A tryptophan on a helix of GrdX, a protein from Dethiosulfovibrio, marked the target site. Around it lay a hydrophobic patch bordered by aspartates, arginines and a serine-containing loop.

Target sequence: MIVVTNNEKTRDSLPMAQWVDGTALDVLDEVESMLRTGYGLVSAPLSANNRLNRSPYRSIILGKQGTWSGDDLELVDKARAFLKSQRIVQDSSADVDYRWIDADLAKTAWDEGMKLGLQRRDPKGAPHE

Starting minibinder sequence: SMSIERKRALLRIFIYDIYENIPSVTDLNVKTLKRIAERGLGLGLTVDEIEQIILDWVEENVQ

The 63-residue binder met this surface mainly through its first helix. All structures and outcomes here were computed predictions, and no affinity was measured.

The first mutant combined Leu10→Val, Ile13→Gln and Tyr16→Asp in binder helix 1. Leu10 had rested against target Leu52 and Ile101, Ile13 against target Asp97 and Tyr98, and Tyr16 had hydrogen-bonded to target Ser93 and Asp97. The set was predicted to destabilize the complex greatly. No reliable pose emerged, possibly because so much nonpolar surface was removed.

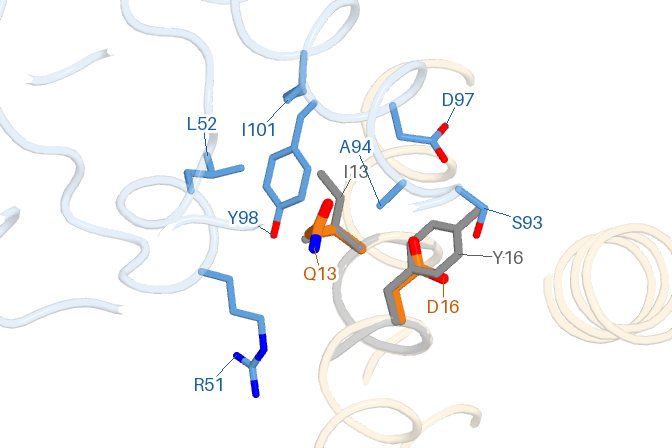
Tyr16→Asp and Ile13→Gln are overlaid on the earlier pose near target Ser93, Asp97 and Tyr98, with old side chains gray, new ones orange and target residues blue. Here and below, any dashes link polar atoms that lie close in one sampled model; the description keeps to bonds found in a majority of the models.

Leu10→Ser changed only the binder leucine that touched target Leu52 and Ile101. It was expected to hurt severely, and the binder could not be placed with confidence. A small hydroxyl side chain probably left this hydrophobic patch uncovered.

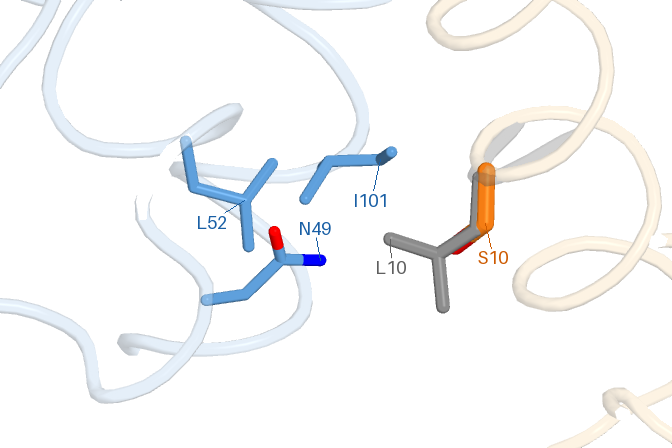
Leu10→Ser is shown with target Asn49, Leu52 and Ile101.

Farther along helix 1, Glu20→Arg replaced an acid that formed salt bridges with target Arg54 and Arg87. This was predicted to destabilize the complex. The new arginine lay near Arg54, suggesting that attraction had become repulsion.

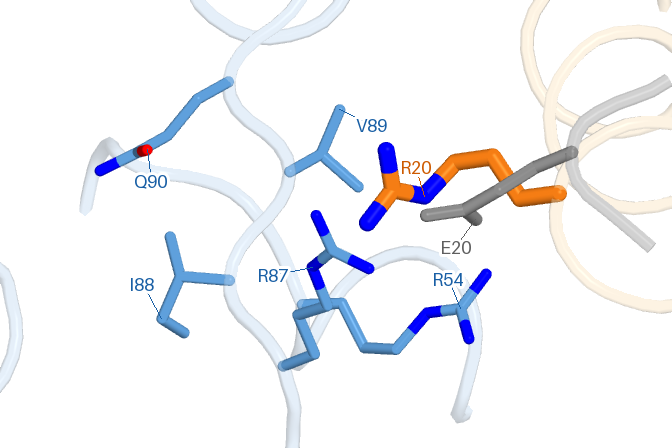
Glu20→Arg is shown with target Arg54 and Arg87 through Gln90.

Lys31→Glu reversed a charge in binder helix 2 that had no persistent target contact. The predicted effect was negligible, and the substitution was not kept. Glu31 also stayed clear of the target, although binder Tyr16 lost its hydrogen bond to target Asp97.

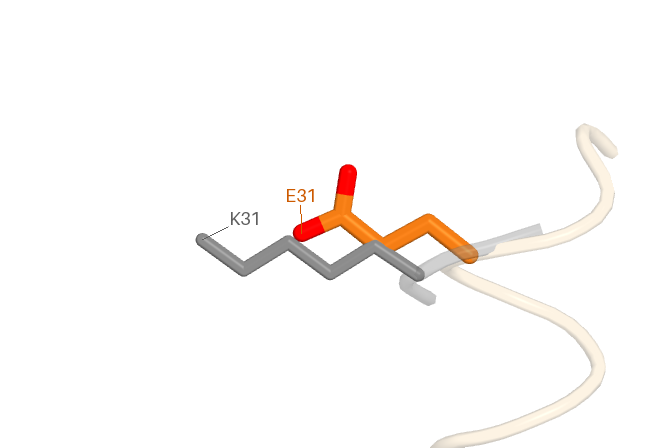
Lys31→Glu is shown with no target residue nearby.

Glu20→Ser put a small neutral residue in place of the binder's partner for target Arg54 and Arg87. The change was expected to hurt. Ser20 made no lasting contact, and the hydrogen bond from binder Asn61 to target Ser93 disappeared. Together with the arginine mutant, this suggested that the acidic group itself was useful.

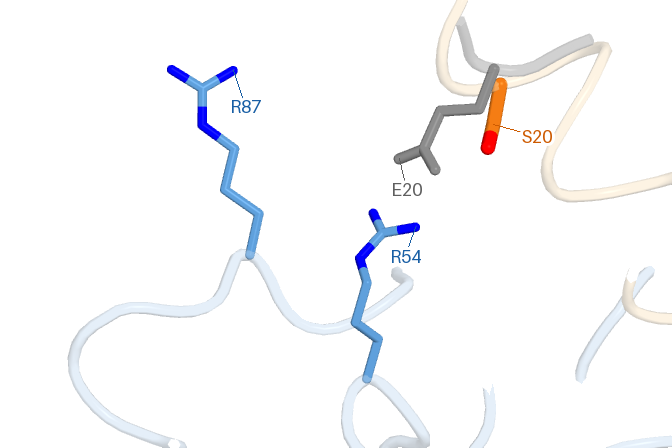
Glu20→Ser is shown with target Arg54 and Arg87.

Arg12→Lys, Ile13→Val and Arg39→Leu came together. Binder Arg12 had formed a salt bridge with target Asp97, Ile13 had touched target Asp97 and Tyr98, and Arg39 in helix 2 had sat near the like-charged target Arg51. Strong destabilization was predicted, with no dependable pose. Any relief of repulsion was perhaps outweighed by losing the guanidinium at position 12 or a methyl group at 13.

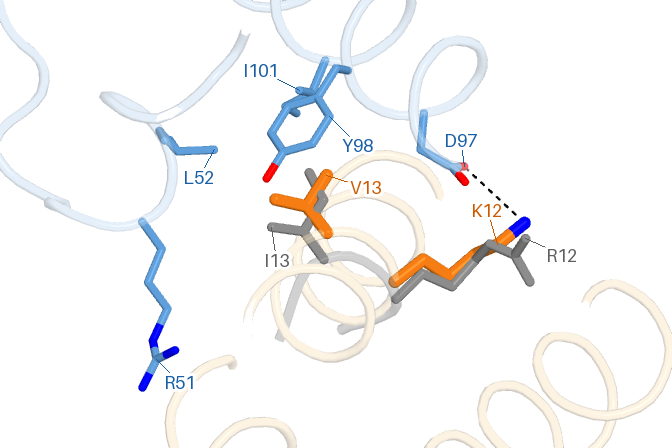
Ile13→Val and Arg12→Lys are shown near target Asp97, Tyr98 and Ile101.

Another mutant carried Arg12→His, Tyr16→His and Asn61→Leu. Binder Arg12 and Tyr16 had engaged target Asp97, while Tyr16 and the helix 3 residue Asn61 had hydrogen-bonded to target Ser93. The combination was expected to hurt badly. Its placement was uncertain, and the shorter, mostly neutral histidines and nonpolar leucine probably could not reproduce those polar links.

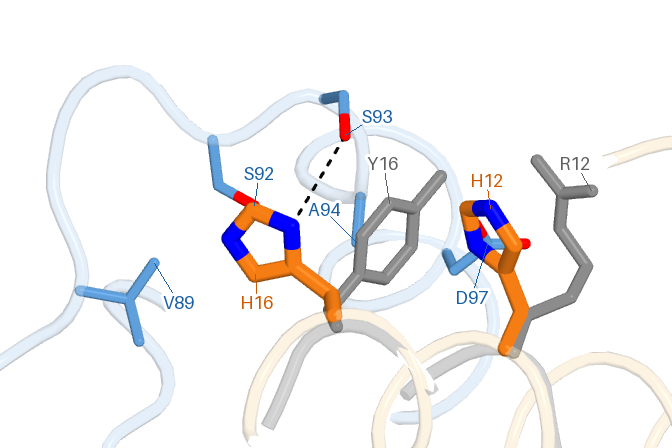
Tyr16→His and Arg12→His are shown near target Ser93, Ala94 and Asp97.

Arg6→Gly, Ile13→Met and Phe14→Gln all fell in helix 1. Binder Arg6 had stretched across target Trp100, Ile101 and Leu105, making a salt bridge to Asp104 and a hydrogen bond to Thr108. Binder Ile13 had met target Asp97 and Tyr98, and Phe14 had leaned on target Arg51. The complex was predicted to be far less stable, and no clear pose was found. Glycine may have cost both contacts and helix stability, though its effect was not isolated.

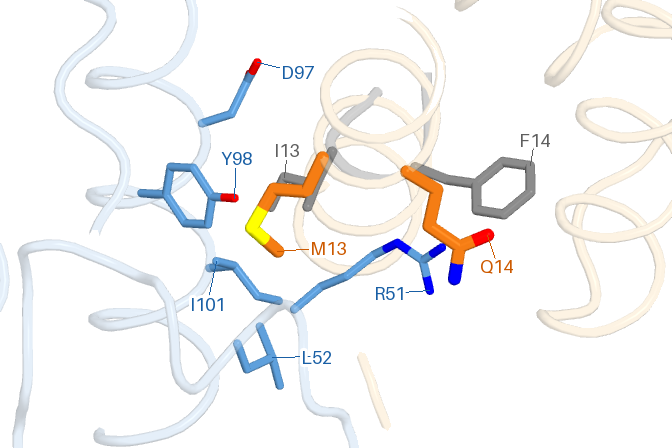
Ile13→Met and Phe14→Gln are shown near target Arg51, Asp97 and Tyr98.

Arg6→Val, Arg12→Gln and Tyr16→Phe altered the binder's polar partners for target Asp104, Thr108, Asp97 and Ser93. These substitutions were expected to hurt greatly. No trustworthy pose was available, but removing positive charges opposite the target aspartates offered a plausible explanation.

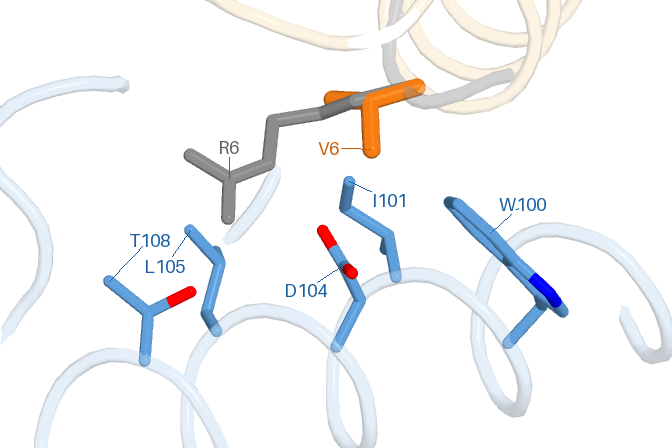
Arg6→Val is overlaid on the earlier pose near target Trp100, Asp104 and Thr108.

Next came Lys7→Gln, Ala9→Val and Ser24→Ala. Binder Ala9 had touched target Trp100 and Ile101, whereas Lys7 in helix 1 and Ser24 in a loop had no steady partners. This mutant was predicted to stabilize the complex and became the working design. Val9 lay against target Asp97 and Trp100. Binder Arg12 kept its salt bridge but lost its packing against Asp97, and Tyr16 lost contact with target Ser93. Valine may have filled the space beside the tryptophan better, but the credit could not be assigned to one substitution.

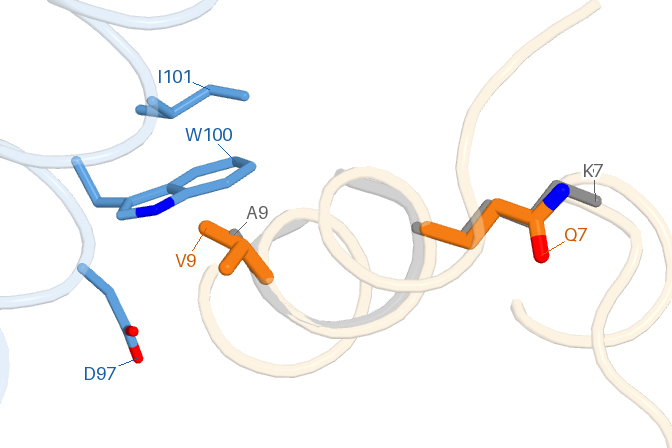
Ala9→Val and Lys7→Gln are shown with target Asp97, Trp100 and Ile101.

Lys31→Glu was tried on this new background, where the lysine still lay outside the interface. It was expected neither to help nor to hurt and was left out. Glu31 found no partner, though binder Val9 gained contact with target Ile101.

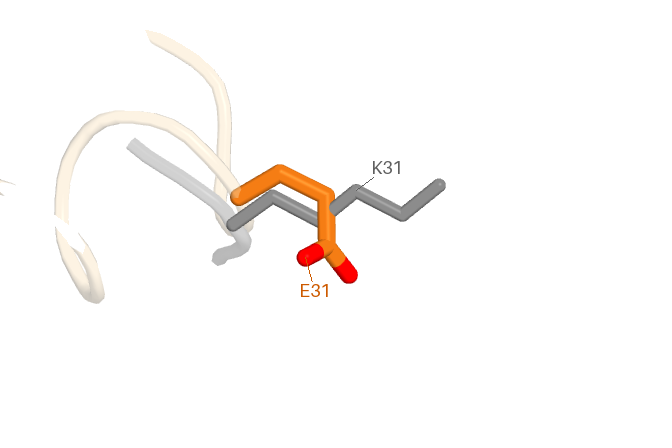
Lys31→Glu is shown with no target residue close enough to draw.

Arg12→Tyr exchanged the binder's salt-bridge partner for target Asp97 for an aromatic residue. A large destabilization was predicted, and the binding mode was unresolved. This single change suggested that the aspartate needed a positive partner, although the ring might also have fitted poorly.

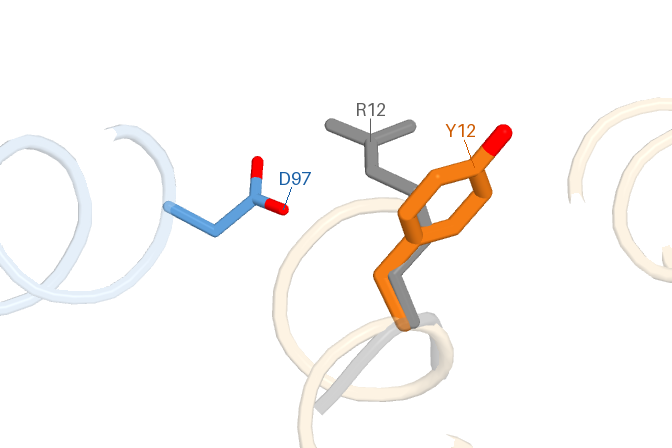
Arg12→Tyr is shown with target Asp97.

Leu10→Pro changed the binder residue seated on target Leu52 and Ile101. It was expected to do severe harm and yielded no credible pose. Proline lacks the backbone hydrogen-bond donor that a helix needs, so it probably distorted helix 1 as well as removing leucine's packing.

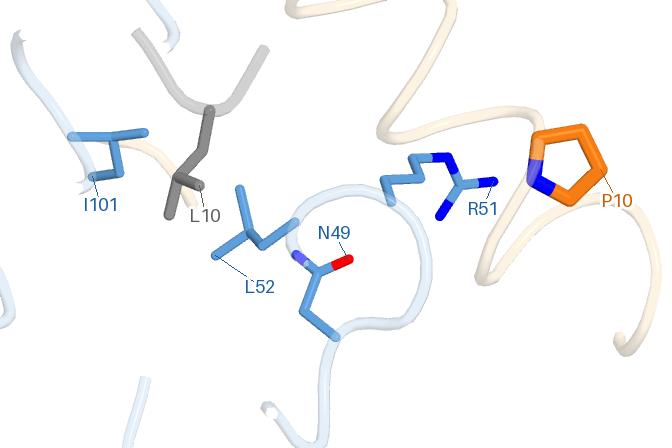
Leu10→Pro is overlaid on the earlier pose near target Leu52 and Ile101.

Leu10→Met, Arg12→Phe and Ile13→Ala were then combined. In the working design, both Leu10 and Ile13 touched target Leu52 and Ile101, Ile13 also met target Asp97 and Tyr98, and Arg12 paired with Asp97. The mutant was predicted to destabilize the complex sharply. It had no well-defined pose, plausibly because the salt bridge was removed and the hydrophobic center thinned.

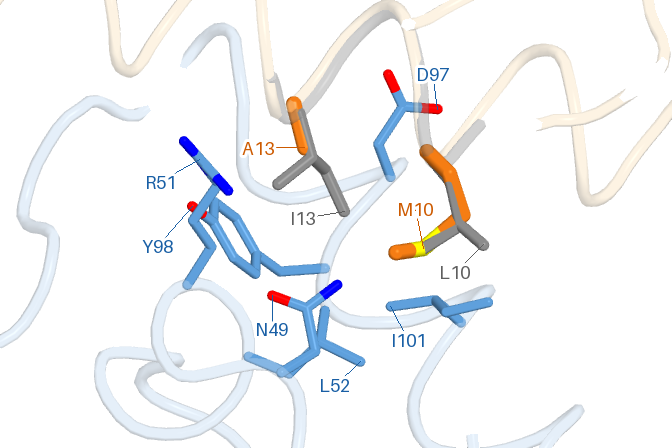
Ile13→Ala and Leu10→Met are overlaid on the earlier pose near target Leu52, Tyr98 and Ile101.

Glu5→His, Glu20→Ala and Asn21→Leu altered both ends of helix 1. Binder Glu5 had lain on target Trp100, Glu20 had paired with target Arg54, and Asn21 had grazed target Arg87. Together they were expected to hurt greatly, and the binder's position became uncertain. Losing the acid at position 20 probably contributed, as in the earlier single mutants.

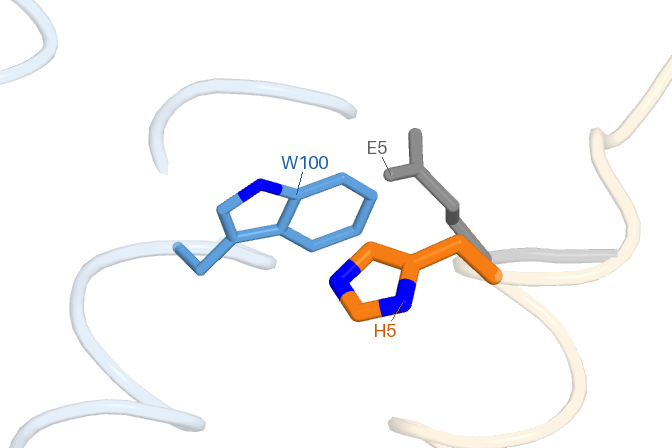
Glu5→His is shown with target Trp100.

Leu28→Glu introduced an acid at a helix 2 position without sustained target contact. It was expected to help and joined the working design. Glu28 also stayed off the target, but target Arg51 switched its salt bridge from binder Asp17 to binder Glu51 in helix 3. Added negative charge may have suited the target's arginines, although no direct contact explained the gain.

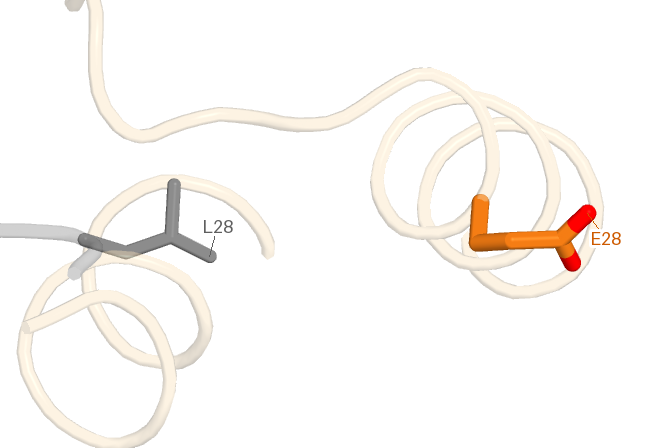
Leu28→Glu is shown with the old binder overlaid on the new pose and no target residue nearby.

Val9→Met, Arg12→Lys and Tyr16→Trp followed. Binder Val9 had nestled among target Asp97, Trp100 and Ile101, Arg12 had paired with Asp97, and Tyr16 had touched target Ala94. The prediction was a much less stable complex with no reliable pose. The larger side chains may have crowded the interface, or lysine may have been a poor stand-in for arginine.

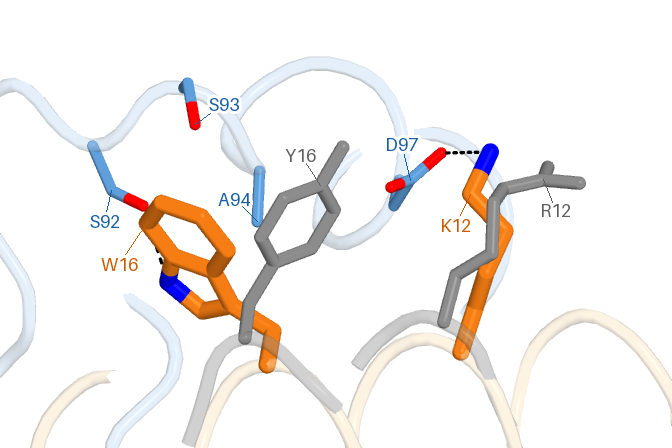
Tyr16→Trp and Arg12→Lys are shown near target Ser93, Ala94 and Asp97.

Glu20→Asp shortened a binder acid that by then only brushed target Arg54 and Val89. It was predicted to stabilize the complex and was retained. Asp20 hydrogen-bonded to the backbone and side chain of target Ser93, and binder Tyr16 regained packing there. Binder Arg6 and Ile13 lost contact with target Ile101, as did Asp17 with target Arg51. The shorter side chain probably positioned its carboxylate better for the target loop.

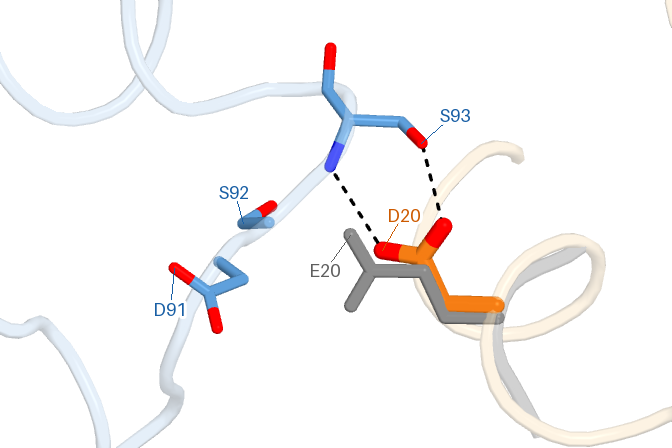
Glu20→Asp is shown near target Asp91, Ser92 and Ser93, with the old binder overlaid on the new pose.

The best design overall carried Lys7→Gln, Ala9→Val, Glu20→Asp, Ser24→Ala and Leu28→Glu. Its interface was modelled with confidence, and its complex was predicted to be far more stable than the starting one.

Final sequence: SMSIERQRVLLRIFIYDIYDNIPAVTDENVKTLKRIAERGLGLGLTVDEIEQIILDWVEENVQ

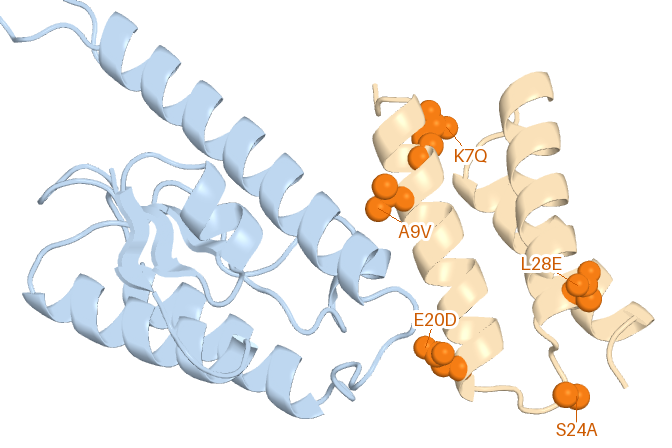
The final complex is shown with the target pale blue, the binder pale orange and side chains that differ from the start as orange spheres.

Overall, the predictions favored an intact first helix with a branched aliphatic center, in which binder Val9, Leu10 and Ile13 covered target Leu52, Tyr98, Trp100 and Ile101. Around it, they favored binder Arg12 opposite target Asp97 and an acid at position 20, preferably aspartate reaching target Ser93. Binder Arg6 at target Asp104 and Thr108, Glu5 on target Trp100 and Tyr16 on the target loop also persisted, though they, like positions 9 and 13, were varied only in combinations. Acids faced the target's arginines, with binder Asp17 meeting target Arg54, and binder Asp48 and Glu51 meeting target Arg51. The predictions disfavored serine or proline at position 10, tyrosine at 12, a neutral or positive residue at 20, and every tested combination that replaced several contacting side chains at once.